Mutating a minibinder against a Clostridioides difficile substrate-binding protein

The target was an ABC transporter substrate-binding protein from Clostridioides difficile.

Target sequence: MDKFIAAFYDKEDMATSELNKTAQKVEEVSKKIKNKAKPKVVWASVYEGSAYIAPKDSYVDNMIKMAGGINACASIDSNEGRVSIEQLHEVAKDADIFVYSSSSDYAPNLDSIKSSAPVLADLDVVKNGNLWVFAPDYYQSVDKTDELIVDLVEMFHPGTTGEKIKHYINYDK

Starting binder sequence: SKEEKKEIRQEVIDIIFKVKFSGSRDETTEALIKFEEIYKKIKDDNDEESIKIRKEIERFQKEGNAFLQ

A model of the two together, with the target as the first chain:
Amino acid sequence: MDKFIAAFYDKEDMATSELNKTAQKVEEVSKKIKNKAKPKVVWASVYEGSAYIAPKDSYVDNMIKMAGGINACASIDSNEGRVSIEQLHEVAKDADIFVYSSSSDYAPNLDSIKSSAPVLADLDVVKNGNLWVFAPDYYQSVDKTDELIVDLVEMFHPGTTGEKIKHYINYDK
Amino acid sequence: SKEEKKEIRQEVIDIIFKVKFSGSRDETTEALIKFEEIYKKIKDDNDEESIKIRKEIERFQKEGNAFLQ
Repeated sequence: MDKFIAAFYDKEDMATSELNKTAQKVEEVSKKIKNKAKPKVVWASVYEGSAYIAPKDSYVDNMIKMAGGINACASIDSNEGRVSIEQLHEVAKDADIFVYSSSSDYAPNLDSIKSSAPVLADLDVVKNGNLWVFAPDYYQSVDKTDELIVDLVEMFHPGTTGEKIKHYINYDK
Repeated sequence: SKEEKKEIRQEVIDIIFKVKFSGSRDETTEALIKFEEIYKKIKDDNDEESIKIRKEIERFQKEGNAFLQ
């Protein structure tokens, strides 16, 4: 268990103190959401006619679960995470939250996403303003898993953390 | 060949997304090395697929290097 967490941060002797703080912060947040309803979350993007989803047991799947969500795409049998747009649409029509897995540098507004993936425009989750993209610093923040997870807790369960979401941007409306 | 370029492009795209969902530094490093070799082979090619492959690799190099730092 300790080697797994240390390998995630790429520094084994970084140290037990910092790893303990990260695990403790995530555990504290997890207690706050223990009895809350779990939203269905789609974490995906569309590129060149295919959909790319967060597979079961991936790093992303684990973050969704830790933040108290359900990975809507975990039920799709995919070896490589590439699925048809029709498969994505089928699971996304019942989703409560859509995390579009691209940064605002490459998906700068909702219209750009609708242009790239017109099928997404008719989803309730998009119409209701529950679509999110990555902030520009997302990939620089992957070493800070606690911050990414705390942001997801607030996204999935608004009002829980008392903190602003730092690494995701909501494209409402 | 045109079909060979399309196959290379799909492999590049699939690797990019696989790496992004895995969060693995080792896989990111392997992808960066592989993509640099592909980039070198096509750096002077001006067909549509080669231009797209280079742009996709360039984006991944920016994001992957940020992740490794």

All structures and effects on binding described here were computed, and none was tested by experiment.

The first mutant carried R59K, and there was reason to expect weaker binding than with the parent sequence, meaning the best design so far. In the binder's third helix, Arg59 had hydrogen-bonded to target Ser102 and rested against Tyr106. Lysine kept the charge and the Tyr106 contact but lost the hydrogen bond, which may require arginine's longer reach.

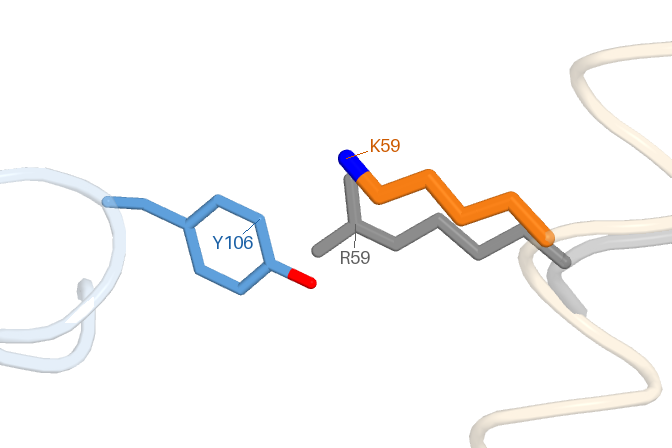
R59K beside target Tyr106, with the old binder laid onto the new pose, the old side chain gray, the new one orange and target residues blue. Here and below, any dashes link polar atoms that lie close in one sampled model; the description keeps to bonds found in a majority of the models.

D14E, in the first helix, seemed in the model to hurt binding. Asp14 had hydrogen-bonded to target Tyr52 while lying against Arg82 and forming a salt bridge with it. Glutamate kept only the salt bridge, and binder Gln10 lost its own contacts with both residues. One extra methylene apparently disturbed a closely fitted polar network.

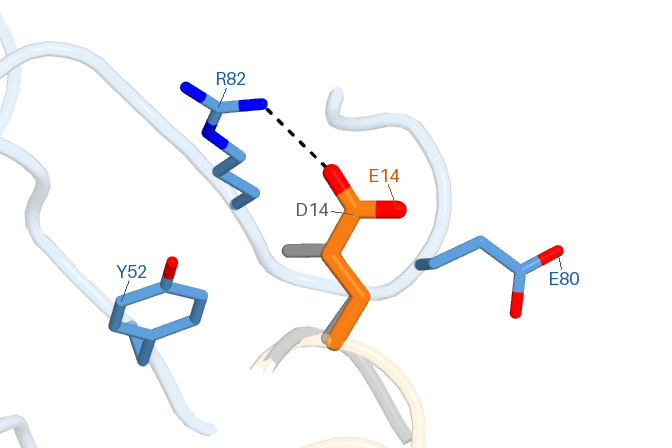
D14E with target Tyr52, Glu80 and Arg82.

R9D amounted to a predicted downgrade. Arg9, also in the first helix, had formed a salt bridge with target Glu48. The mutant could not be placed reliably on the target, plausibly because like charges had replaced an attracting pair.

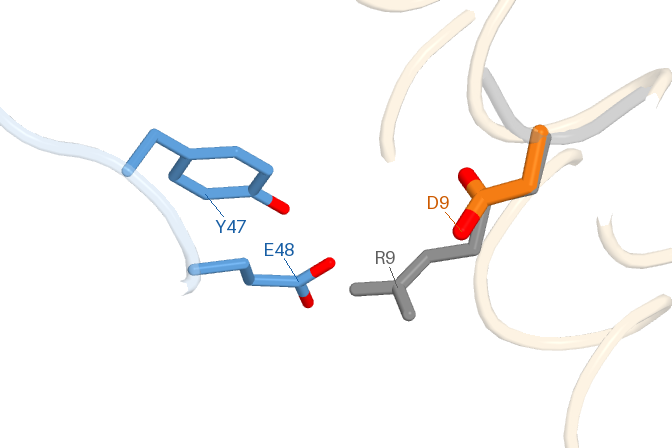
R9D with target Tyr47 and Glu48.

For R9K, the model expected binding to rise. Lysine preserved the salt bridge to target Glu48, though with less packing, and binder Lys52 formed another to the same residue. Binder Phe17 traded contact with target Tyr47 for Ser45, and binder Glu56 lost its hydrogen bond to Tyr47. The added charge pairing may have outweighed the losses. This mutant became the parent sequence.

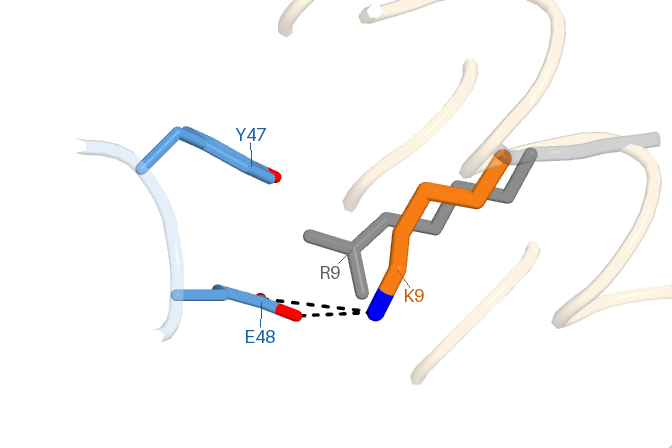
R9K with target Tyr47 and Glu48.

The computed verdict on K18I was strongly unfavorable. Lys18, in the first helix, had only grazed target Glu80, whereas isoleucine pressed against it, a poor chemical match for a carboxylate. Binder Glu56 regained its hydrogen bond to target Tyr47, but binder Phe17 and Phe21 lost contact with target Ser45 and Trp43, respectively.

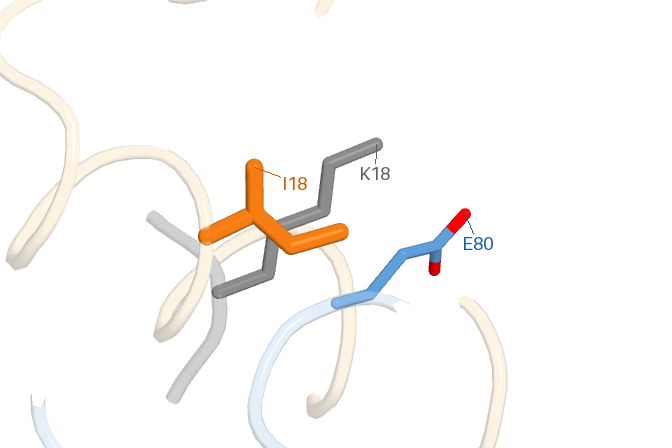
K18I with target Glu80.

With D14T, F17W and F67Y installed together, the binder was predicted to be far inferior. Thr14 scarcely reached target Tyr52 and Arg82, giving up aspartate's hydrogen bond and salt bridge. Trp17 added contact with target Ser101, and Tyr67, in the third helix, added target Tyr139 to its existing contact with Val142. The lost polar network was a likely cause, but the three effects could not be separated.

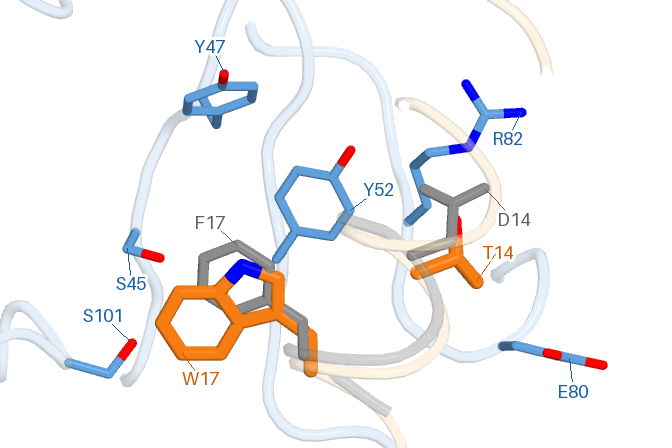
F17W and D14T with target Ser45, Tyr47, Tyr52, Glu80, Arg82 and Ser101.

There was reason to expect that E63Q made binding much weaker. Glu63, in the third helix, had lain against target Tyr139, and the mutant yielded no dependable bound arrangement. Since glutamine is nearly the same size, the negative charge probably mattered in a way this contact did not reveal.

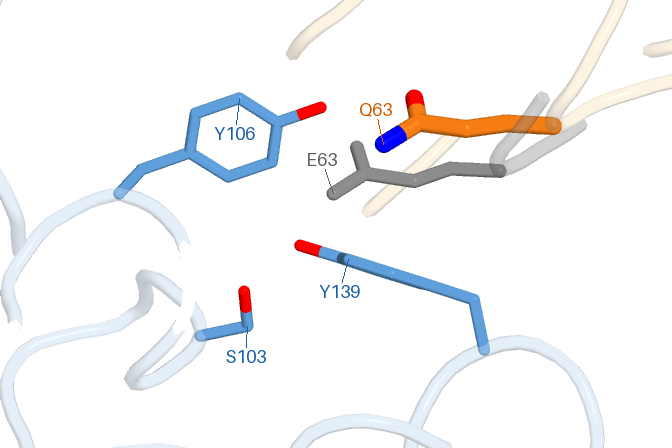
E63Q with target Ser103, Tyr106 and Tyr139.

K20H appeared to impair modeled binding. Histidine, like lysine, met target Tyr139 from the first helix, but neighboring binder Phe21 lost contact with target Trp43. The ring may have altered how this part of the helix settled.

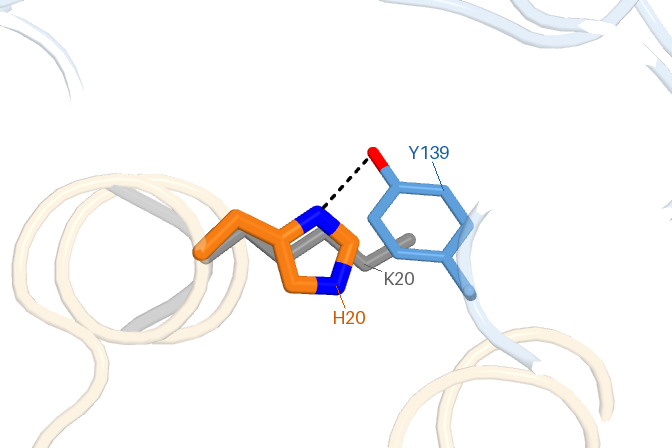
K20H with target Tyr139.

K18Y counted as a downgrade in predicted binding. Tyrosine exchanged lysine's faint contact with target Glu80 for an equally faint one with Asn79. Together with the isoleucine result, this suggested that a positive charge near Glu80 was useful even without a salt bridge.

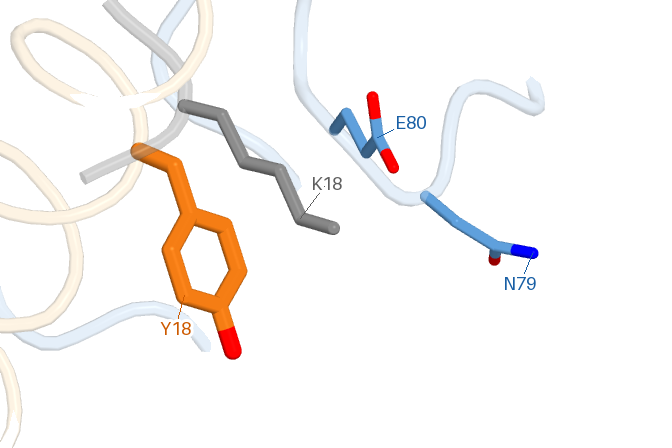
K18Y with target Asn79 and Glu80.

For R59M, the model expected binding to fall sharply. Methionine stayed against target Tyr106 but could not replace the hydrogen bond to Ser102. Binder Asp14 also lost packing with target Arg82, although binder Glu56 recovered its hydrogen bond to target Tyr47. Methionine lacks the charge that lysine had retained, which may explain the larger penalty.

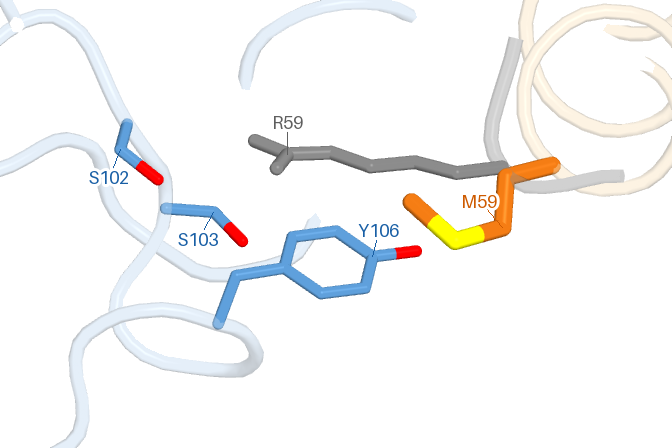
R59M with target Ser102, Ser103 and Tyr106.

For K9S, K62Q and E63R combined, the predicted verdict was very unfavorable, and no trustworthy complex emerged. The mutations removed Lys9's partner charge for target Glu48, replaced the third-helix lysine that had brushed target Asp105 and Tyr106, and reversed the charge beside target Tyr139. No single mutation could be assigned the loss.

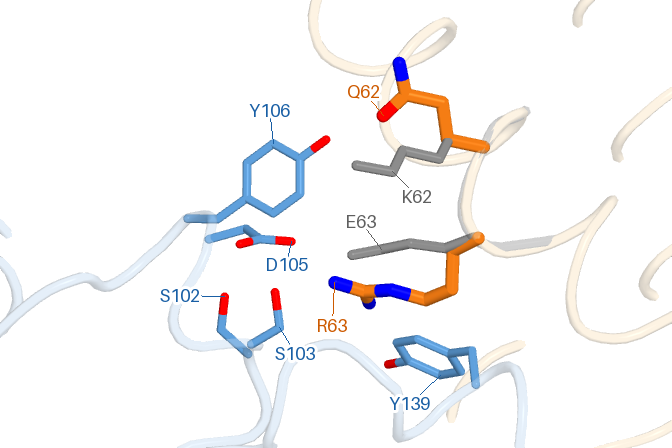
E63R and K62Q, laid onto the earlier design's pose, with target Ser102, Ser103, Asp105, Tyr106 and Tyr139.

With D14M in place, the binder was expected to be much poorer, and its position on the target was uncertain. Methionine could supply neither the salt bridge to target Arg82 nor a comparable hydrogen bond to Tyr52. As with glutamate and threonine, the site appeared to need both the charge and the length of aspartate.

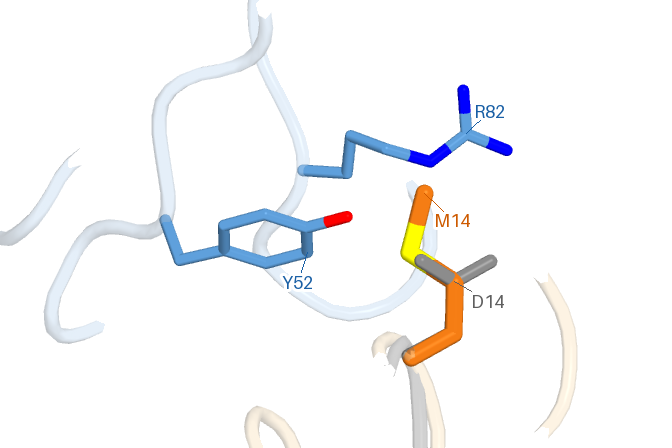
D14M, laid onto the earlier design's pose, with target Tyr52 and Arg82.

There was reason to expect stronger binding from G23M. Gly23, in the loop after the first helix, had hardly reached target Tyr59. Methionine nestled against target Tyr59 and Met63, and binder Phe21 gained a backbone hydrogen bond to target Val60. The flexible nonpolar side chain probably covered a hydrophobic patch that glycine had left open. This mutant became the parent sequence.

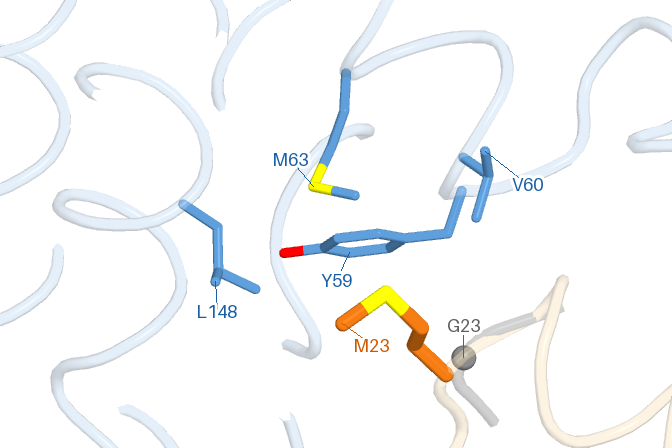
G23M with target Tyr59, Val60, Met63 and Leu148.

F17Y, K20H and K34Y together seemed to help binding in the model. Tyr17 kept phenylalanine's contacts with target Ser45 and Tyr52 and added a hydrogen bond to Ser45, while binder Lys9 gained contact with target Tyr47. His20 lay against target Tyr139 as lysine had, and position 34, in the second helix, made no consistent target contact with either side chain. The new hydrogen bond was a plausible source of the gain, although this mutant alone could not establish that. All three mutations entered the parent sequence.

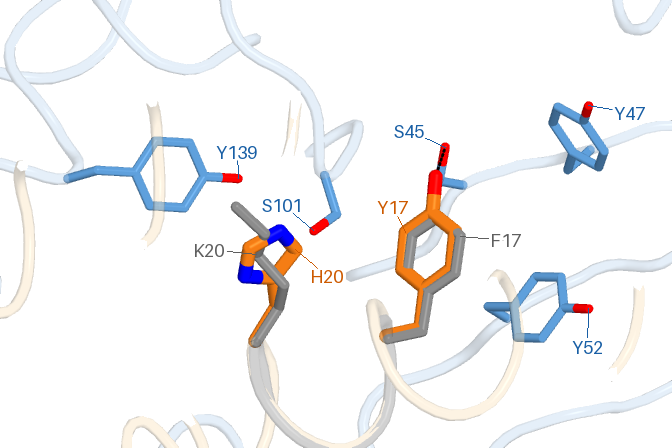
F17Y and K20H with target Ser45, Tyr47, Tyr52, Ser101 and Tyr139.

I13V was an essentially neutral mutation for predicted binding. From the first helix, valine reached the rings of target Tyr47 and Tyr52 as isoleucine had, so the missing methyl group apparently contributed little. The parent sequence kept Ile13.

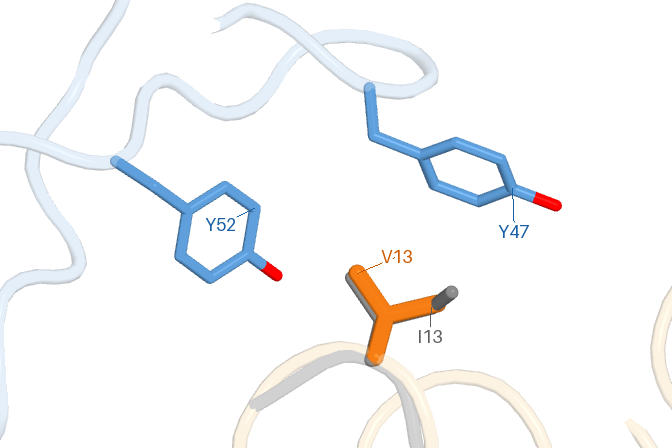
I13V with target Tyr47 and Tyr52.

For E63V, the model expected binding to drop steeply. Valine maintained contact with target Tyr139, but binder Arg59 lost its hydrogen bond to target Ser102. Glu63 lay one helical turn from Arg59, and its charge may have held the arginine in position, which would also fit the glutamine result.

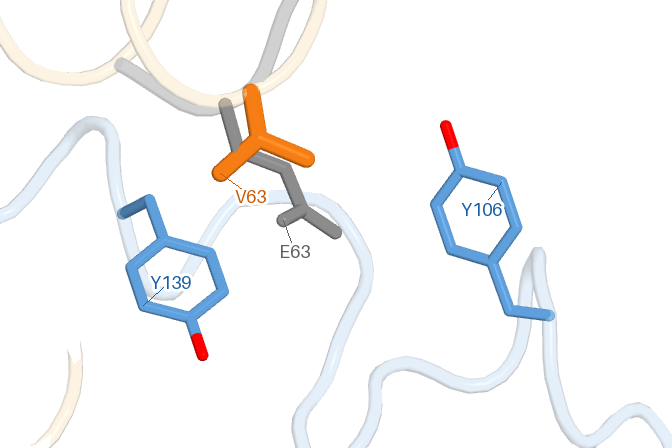
E63V with target Tyr106 and Tyr139.

The computed verdict on the reversion Y17F was unfavorable. The ring still met target Ser45 and Tyr52, but the hydrogen bond to Ser45 disappeared, as did the contact between binder Lys9 and target Tyr47. This isolated a contribution from the tyrosine hydroxyl, without showing whether His20 or Tyr34 helped.

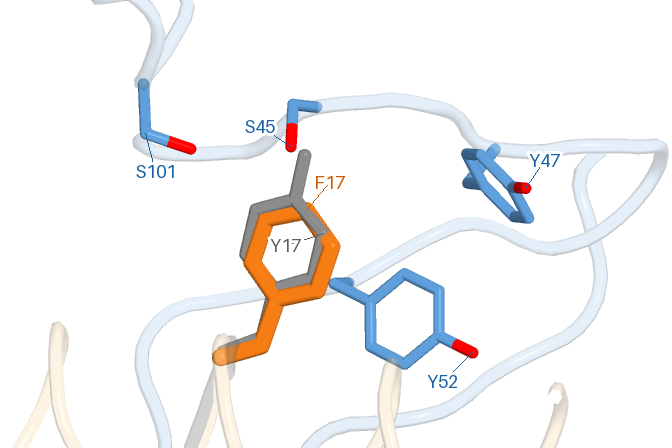
Y17F with target Ser45, Tyr47, Tyr52 and Ser101.

With I13M installed, the binder was predicted to be about equivalent. Methionine kept contact with target Tyr47 and gave up Tyr52, suggesting that this position tolerated nonpolar side chains of different shapes. The parent sequence was unchanged.

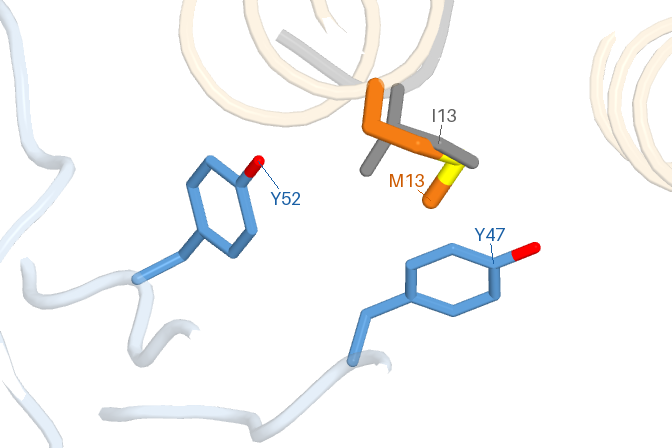
I13M with target Tyr47 and Tyr52.

The best design overall carried R9K, F17Y, K20H, G23M and K34Y. Its interface was modeled with confidence, and it was predicted to bind far better than the starting binder.

Final binder sequence: SKEEKKEIKQEVIDIIYKVHFSMSRDETTEALIYFEEIYKKIKDDNDEESIKIRKEIERFQKEGNAFLQ

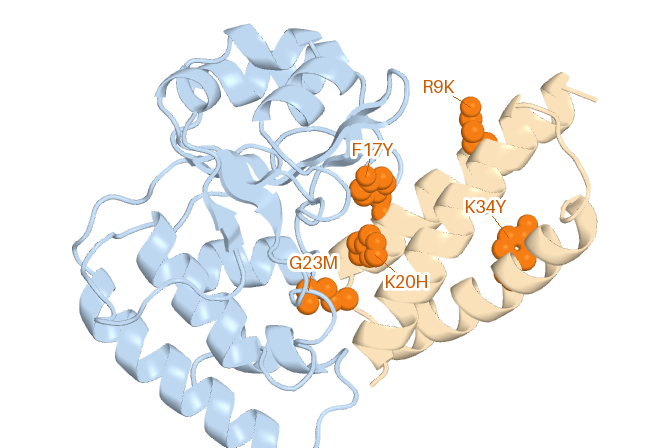
The whole final complex, with the target pale blue, the binder pale orange and side chains that differ from the start shown as orange spheres.

The predictions favored a binder whose first helix matched charges and hydrogen bonds closely: lysine at 9 for target Glu48, aspartate at 14 alongside Gln10 for target Tyr52 and Arg82, tyrosine at 17 for target Ser45, and lysine at 18 near target Glu80. Nonpolar contact came from an aliphatic residue at 13 against target Tyr47, from methionine at 23 against target Tyr59 and Met63, and from Phe21, which was never varied and sat among target Trp43, Tyr52, Ile53, Ala54 and Pro55. In the third helix, the predictions favored arginine at 59 for target Ser102 and Tyr106, with glutamate at 63 beside target Tyr139. They argued against an acidic residue at 9, against removing the charge at 14, 18, 59 or 63, and against even the conservative exchanges at 14 and 59, where keeping the charge did not keep the hydrogen bond.